Client: The target is a secreted protein from Amycolatopsis.

Target sequence: MLASLLLTLPAPLTTEKAAEAPCDGVTVAVALPGELVVRCATGATDARQALDRTGLAVHAGRGEGPYGDSGYVCRINETPSPADDDCTGHQDGAPYWKVWRVGLDPVAWRTSQTGDGPAGVPVCPGSLVGFSFGAEMPVGPADVMAPGWLPPTC

Starting minibinder: PIDMSDRDRRQLLIYYLIVRSPESSEGAKRKRRAHAAEILERNGLPGELANSPEAVERILDAAA

In silico complex, binder last:
């Protein structure tokens, strides 16, 4: 699985612009193929809950928990396709949905790859979180935040 | 000395960090300049100073 995934073509051409309106909750940016979706998720306390409240179709991975649900995000909408990943187990080296957050530096996405997945990422009103599949976020946080944004205190 | 609210100062600082960064798109910088202009005007300053990050930096230093 080499080279053919290296060109992320211009995602900004199809950006949904929810970020133009104020958000009194969590700003969630999801980098889908050919589209950056930006939604405002109210009432969320972690990034998984925020993602669930975007209205996108979220599929949990199966695997490591006592009930077969690890809480990580396997698929959002059609990415990856069921043919590429059926979401039933471990896949060494396979791309996965990475979760990002904005800390004190308003121009940098920080990875939250501590092994806790998005359920382990606390959020509060004003938080910005990003989701990308096997890649970096395609735009900086300033492109998804409202103009009056300030870092949250959580 | 410029008498500016803490919230207005913090928002101008975020503006400065965003417009100086190569990670920010020109669209993001333009939106932040527009908001910074509003902040400057409500503090009795010319809004067009938002077109100069260096001018805003001096304003932040004077308000500190």
């Amino acid at each position: 699985m080499l080279a053919s995934l290296l060109l992320t073509l211009p995602a900004p051409l199809t950006t949904e612009k929810a970020a133009e309106a104020p958000c009194d909750g969590v700003t969630v940016a999801v980098a889908l193929p050919g589209e950056l979706v930006v939604r405002c998720a109210t009432g969320a306390t972690d990034a998984r809950q925020a993602l669930d409240r975007t209205g996108l179709a979220v599929h949990a991975g199966r695997g490591e928990g006592p009930y077969g649900d690890s809480g990580y995000v396997c698929r959002i909408n059609e990415t990856p396709s069921p043919a590429d990943d059926d979401c039933t187990g471990h896949q060494d080296g396979a791309p996965y949905w990475k979760v990002w957050r904005v800390g004190l530096d308003p121009v940098a996405w920080r990875t939250s790859q501590t092994g806790d997945g998005p359920a382990g990422v606390p959020v509060c009103p004003g938080s910005l979180v990003g989701f990308s599949f096997g890649a970096e976020m395609p735009v900086g946080p300033a492109d998804v935040m409202a103009p009056g944004w300030l870092p949250p205190t959580c | 000395p410029i008498d500016m609210s803490d919230r207005d100062r913090r928002q101008l600082l975020i503006y400065y960090l965003i417009v100086r960064s190569p990670e920010s798109s020109e669209g993001a910088k333009r939106k932040r300049r527009a908001h910074a202009a509003e902040i400057l005007e409500r503090n009795g300053l010319p809004g067009e100073l938002a077109n100069s990050p260096e001018a805003v930096e001096r304003i932040l230093d004077a308000a500190a």

Consultant: All structures and mutation effects here come from computational prediction, not from measurement.

Client: Would p.Arg10Glu, p.Glu23Met and p.Ser25Asn, made together in the binder, be worth keeping?

Consultant: No, predicted binding declines sharply, and no reliable complex emerges. In the parent sequence, Arg10 on the first helix rests against the target's Leu150. In the loop, Ser25 hydrogen-bonds to the target's Asp143, while Glu23 only grazes the surface. Any of the three mutations could be responsible.

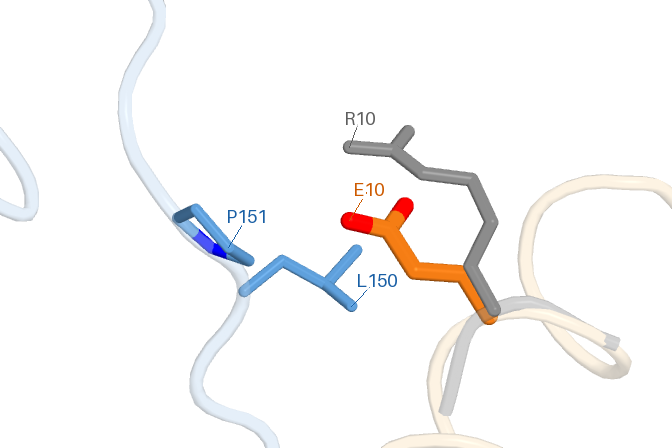
The p.Arg10Glu site near target Leu150 and Pro151, with the old side chain gray, the new one orange and target residues blue. Dashes in these pictures mark polar contacts in a single prediction; the text counts only contacts that most of the models share.

Client: Is the p.Ile18Leu variant a stronger binder?

Consultant: No, it is predicted to be weaker. Ile18, on the first helix, sits against the target's Ala142. Leucine also reaches Pro106, Val107 and Met145, so more contact need not mean a better fit. The difference may lie in where the side chain branches.

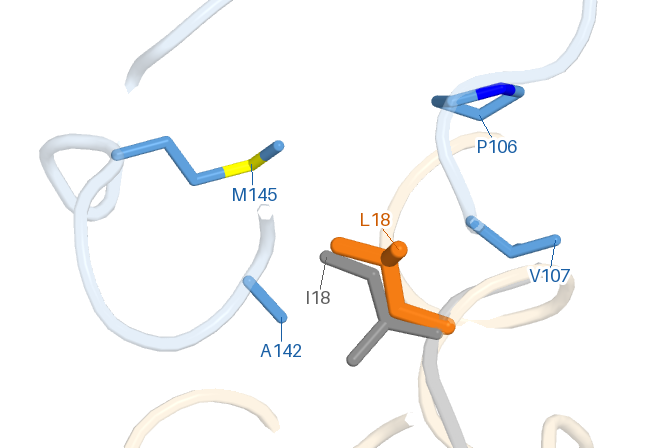
The p.Ile18Leu site with target Pro106, Val107, Ala142 and Met145.

Client: How does a design with p.Arg7Leu, p.Ser21Met and p.Ser25Lys compare with the parent sequence?

Consultant: Its predicted affinity falls far short, with no convincing placement on the target. The binder's Arg7 originally lies against target Leu150, and Ser21 against Val107. Larger residues replacing both loop serines might crowd the interface or disrupt the bond to Asp143, but the effects cannot be separated.

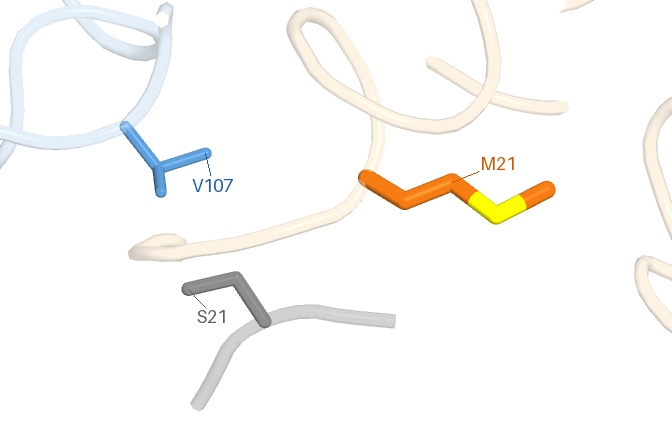
The p.Ser21Met site beside target Val107.

Client: What is the expected effect of p.His35Glu?

Consultant: It is expected to enhance binding, and it joins the parent sequence. His35, on the second helix, lies against the target's Pro147 and hydrogen-bonds to its backbone, whereas glutamate only brushes it. Elsewhere, the binder's Ile18 gains contact with target Met145, and Gln11 moves its backbone bond from Gly148 to Trp149. Binder Arg32 loses its contacts with Ala146 and Pro147. The benefit may come from this resettling, since the glutamate itself makes so little contact.

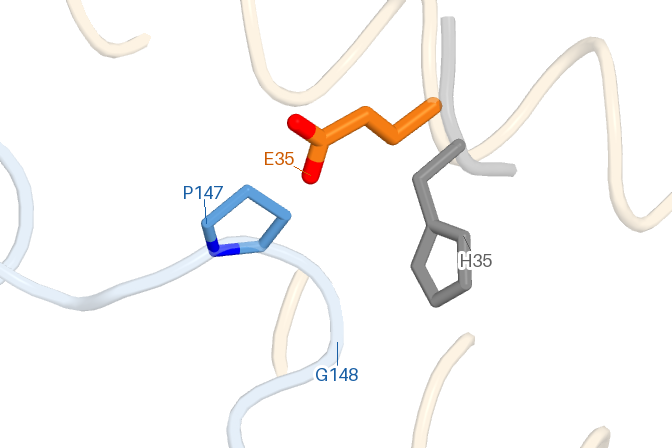
The p.His35Glu site with target Pro147 and Gly148.

Client: What is the net effect of p.Ile14Tyr?

Consultant: Essentially none is predicted, so isoleucine stays. Either residue at this first-helix position nestles against the target's Pro106, Trp149 and Pro151, a largely nonpolar patch. With tyrosine, the binder's Tyr15 gains a hydrogen bond to the target backbone while Arg32 loses such bonds, and these shifts may offset each other.

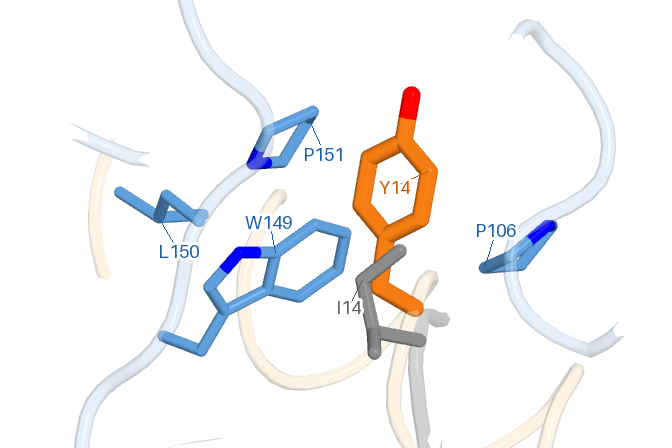
The p.Ile14Tyr site with target Pro106, Trp149, Leu150 and Pro151.

Client: If p.Arg32Glu were adopted, would it be worth keeping?

Consultant: No, modelled binding drops steeply and the binder has no dependable position. Arg32, on the second helix, leans on the target's Met145 and donates hydrogen bonds to the backbone of Ala142 and Met145. Glutamate cannot donate those bonds, and its negative charge probably sits poorly among backbone carbonyls and nonpolar side chains.

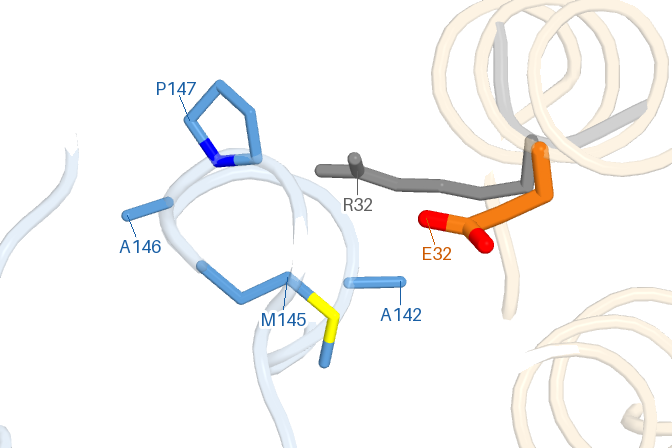
The p.Arg32Glu site with target Ala142, Met145, Ala146 and Pro147.

Client: Does p.Ile18Glu make a stronger binder?

Consultant: No, a much weaker one is predicted, without a credible bound arrangement. The binder's Ile18 now touches the target's Val107, Ala142 and Met145. All are hydrophobic, so a carboxylate would probably give up its surrounding water with nothing to pair with in return.

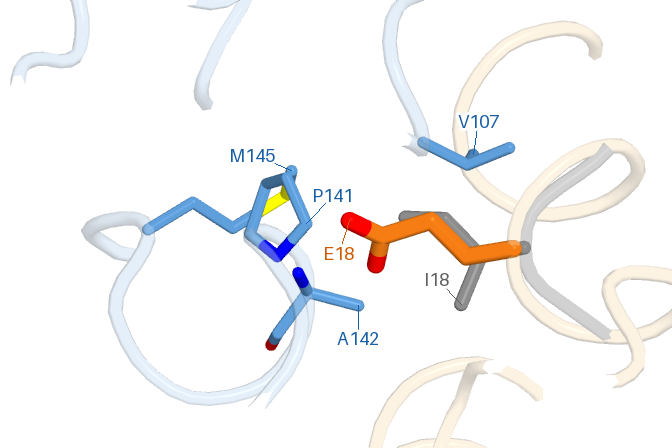
The p.Ile18Glu site with target Val107, Pro141, Ala142 and Met145.

Client: How does p.Ile14Phe compare with the parent sequence?

Consultant: It falls short in predicted affinity. Phenylalanine keeps the target's Pro106 and Pro151 but trades Trp149 for Leu150, and the binder's Arg32 slips off Met145. Tyrosine is tolerated here, so ring size alone is no explanation. Keeping contact with Trp149, as isoleucine and tyrosine do, may be what matters.

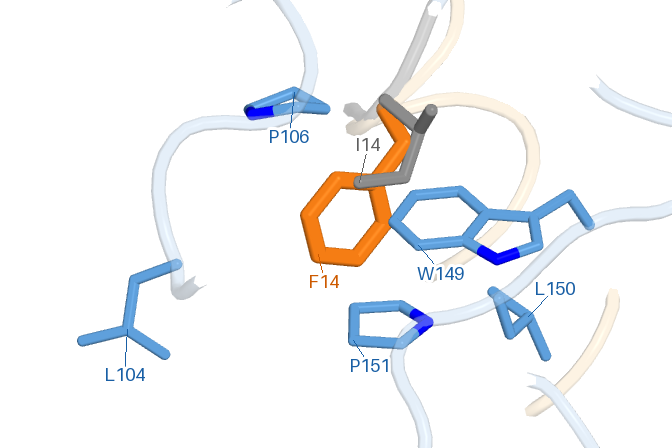
The p.Ile14Phe site with target Pro106, Trp149, Leu150 and Pro151.

Client: What should I expect from combining p.Arg10Asp, p.Ser25Pro and p.Arg32Met?

Consultant: Binding is expected to diminish greatly, and the complex is left uncertain. Aspartate is short and charged beside the target's Leu150. Proline lacks the hydroxyl that serine offers Asp143, and methionine cannot make arginine's bonds to the target backbone. Each is a plausible cost, but none is isolated.

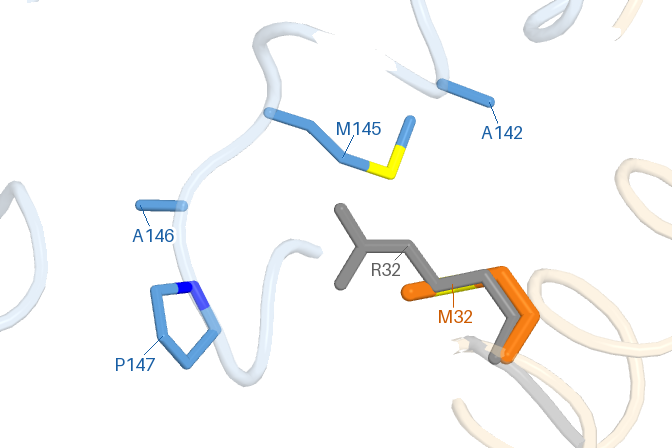
The p.Arg32Met site with target Ala142, Met145, Ala146 and Pro147.

Client: What is the net effect of p.Arg7Gly?

Consultant: A net loss in predicted binding. Arg7 lies against the target's Leu150, while glycine makes no lasting contact. The binder's Arg32 also loses its bond to target Ala142, though Gln11 regains one to Gly148. Removing the side chain probably costs packing, and glycine's flexibility may loosen the first helix.

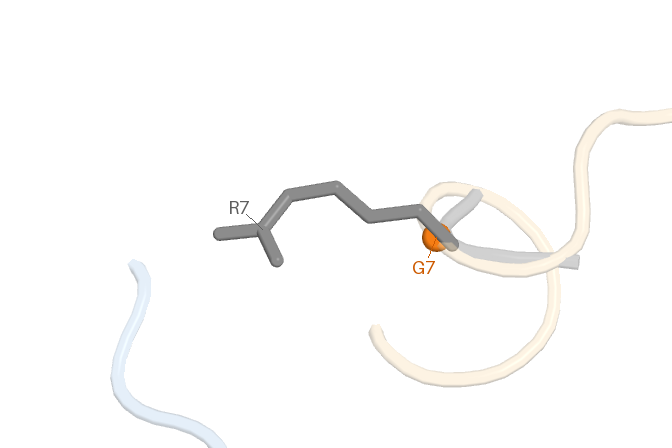
The p.Arg7Gly site, with no target residue near enough to be drawn.

Client: Would p.Arg32Tyr be worth adopting?

Consultant: Yes, predicted binding improves, and the mutation is carried forward. Tyrosine gives up arginine's hydrogen bonds to the backbone of target Ala142 and Met145 and packs against both residues. That suggests those bonds are dispensable when a broad ring covers this nonpolar surface, which glutamate cannot do.

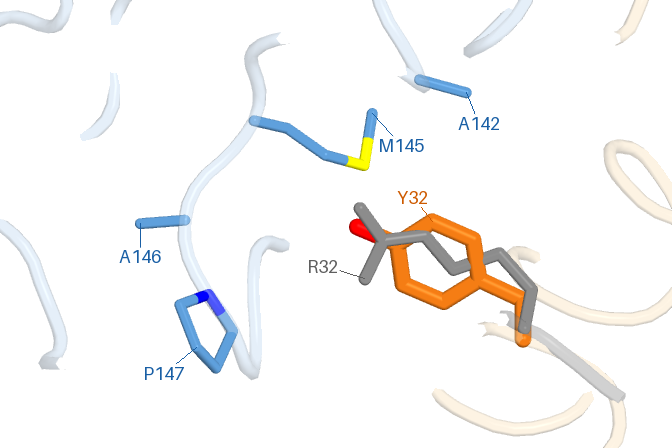
The p.Arg32Tyr site with target Ala142, Met145, Ala146 and Pro147.

Client: Is a design with p.Arg7Glu, p.Ser21Tyr and p.Tyr32Phe a stronger binder?

Consultant: No, it is predicted to be far weaker, with no trustworthy binding position. It reverses a charge next to the target's Leu150, adds bulk next to Val107, and removes the hydroxyl from the ring on Ala142 and Met145. With all three changed at once, this does not show that the hydroxyl is essential.

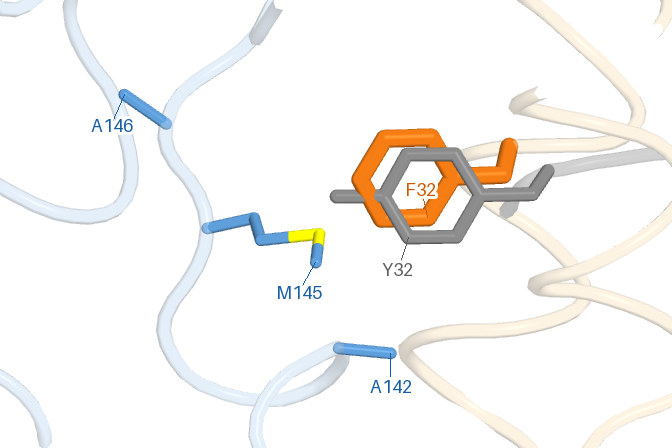
The p.Tyr32Phe site with target Ala142, Met145 and Ala146.

Client: How does a design with p.Gln11Leu, p.Leu17Ser and p.Glu23Thr compare with the parent sequence?

Consultant: It outperforms it in predicted affinity, so all three mutations are kept. On the first helix, Leu11 retains glutamine's packing against target Gly148 and Leu150 but loses the backbone bond to Trp149. Ser17 gives up leucine's contact with Pro106 and just skims Val107. In the loop, Thr23 hydrogen-bonds to the backbone of Val107, which glutamate only grazes.

Elsewhere, the binder's Lys31 and Tyr32 gain contact with target Pro147, Ile14 shifts from Pro151 to Leu150, and Ile18 leaves Met145. A more hydrophobic position 11 and the new loop bond could both help, but the credit belongs to the set.

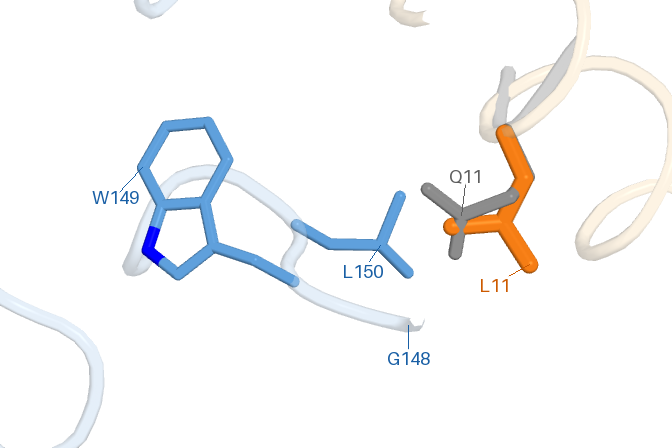
The p.Gln11Leu site with target Gly148, Trp149 and Leu150.

Client: What is the expected effect of p.Ile18Val?

Consultant: It is expected to diminish binding severely. Ile18 now spans the target's Pro106 and Ala142. Valine, one carbon shorter, reaches only Ala142, and a new contact there from the binder's Ala28 does not compensate. Since leucine and glutamate also do worse, the site seems to want both isoleucine's shape and its hydrophobicity.

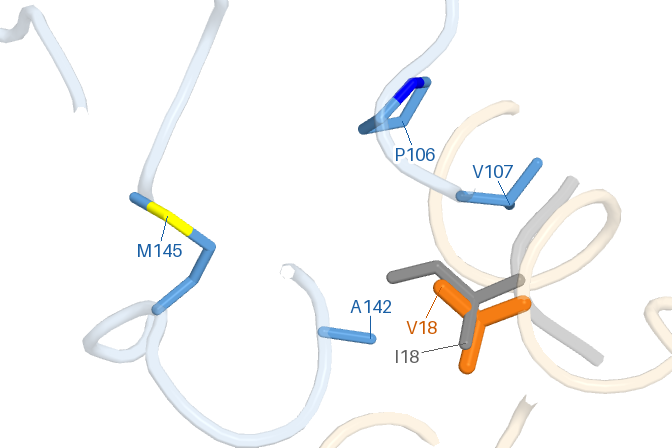
The p.Ile18Val site with target Pro106, Val107, Ala142 and Met145.

Client: What is the net effect of p.Arg7Lys?

Consultant: No real change is predicted, and arginine stays. Arg7 now hydrogen-bonds to the backbone of target Gly148, while lysine merely brushes Leu150. That bond therefore seems to matter little. Unlike glycine, lysine preserves length, positive charge and helical tendency, which may be enough.

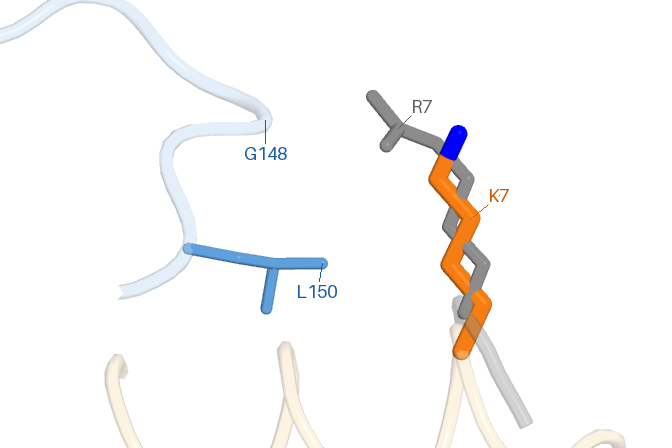
The p.Arg7Lys site with target Gly148 and Leu150.

Client: Would p.Arg10Leu, p.Thr23Glu and p.Tyr32Asn be worth adopting together?

Consultant: No, predicted binding declines heavily, and no clear complex forms. In the parent sequence, Arg10 touches target Leu150 and Thr23 bonds to Val107. Tyr32 now covers Ala142, Met145 and Pro147 and bonds to the Met145 backbone. Small, polar asparagine is unlikely to cover that area, though the other mutations may share the blame.

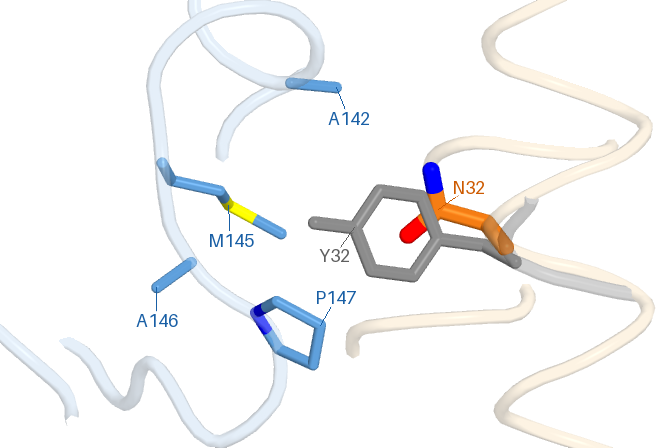
The p.Tyr32Asn site with target Ala142, Met145, Ala146 and Pro147.

Client: Is the p.Glu35Lys variant a stronger binder?

Consultant: No, it is modelled as weaker. Glutamate and lysine both rest on the target's Pro147, so the contacts do not explain it. Glutamate also does better than histidine, hinting that negative charge helps here, perhaps by pairing with the binder's own Lys31 one helical turn away.

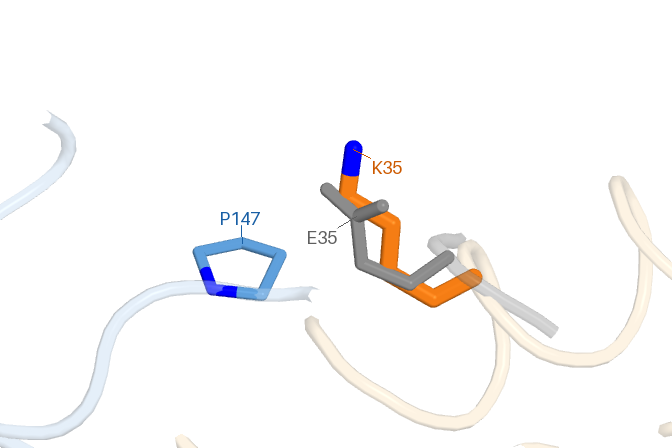
The p.Glu35Lys site beside target Pro147.

Client: How does p.Ile14Arg compare with the parent sequence?

Consultant: It falls far short in predicted affinity, with no reliable placement. The binder's Ile14 sits among target Pro106, Trp149 and Leu150. Arginine would probably bury a charge in this patch, where even an uncharged replacement at best matches isoleucine.

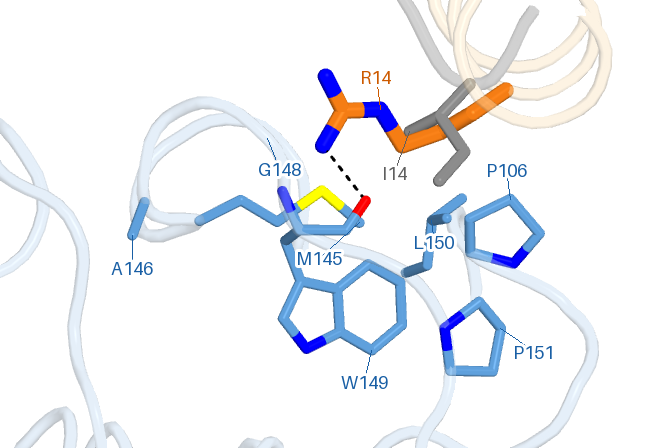
The p.Ile14Arg site with target Pro106, Trp149, Leu150 and Pro151.

Client: Which design is best overall?

Consultant: The one carrying p.Gln11Leu, p.Leu17Ser, p.Glu23Thr, p.Arg32Tyr and p.His35Glu. It is predicted to bind far better than the starting design, with a confidently modelled interface.

Final sequence: PIDMSDRDRRLLLIYYSIVRSPTSSEGAKRKYRAEAAEILERNGLPGELANSPEAVERILDAAA

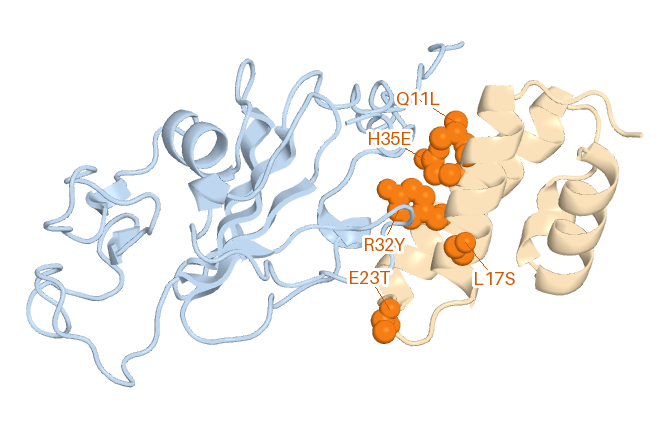
The whole final complex, with the target pale blue, the binder pale orange and side chains that differ from the start as orange spheres.

Client: What does this target want from a binder?

Consultant: The predictions favor nonpolar coverage of the target's Pro106, Val107 and the stretch from Ala142 to Leu150, edged with hydrogen bonds, mostly to its backbone. Binder positions 14, 18 and 32 appear central. They favor isoleucine at 18, on Pro106 and Ala142; isoleucine at 14, against Trp149, with tyrosine tolerated; and tyrosine at 32, across Ala142, Met145 and Pro147.

Around that core, they favor arginine or lysine at binder position 7 and glutamate at 35. Leu11, Ser17 and Thr23 are supported as a group. Arg10, Ser21 and Ser25 are sensible to retain, although they are only ever replaced alongside other mutations.

The predictions argue against arginine or phenylalanine at 14, glutamate at 18 or 32, glycine at 7 and lysine at 35. They also disfavor leucine and valine at 18, where even a conservative change of shape is costly.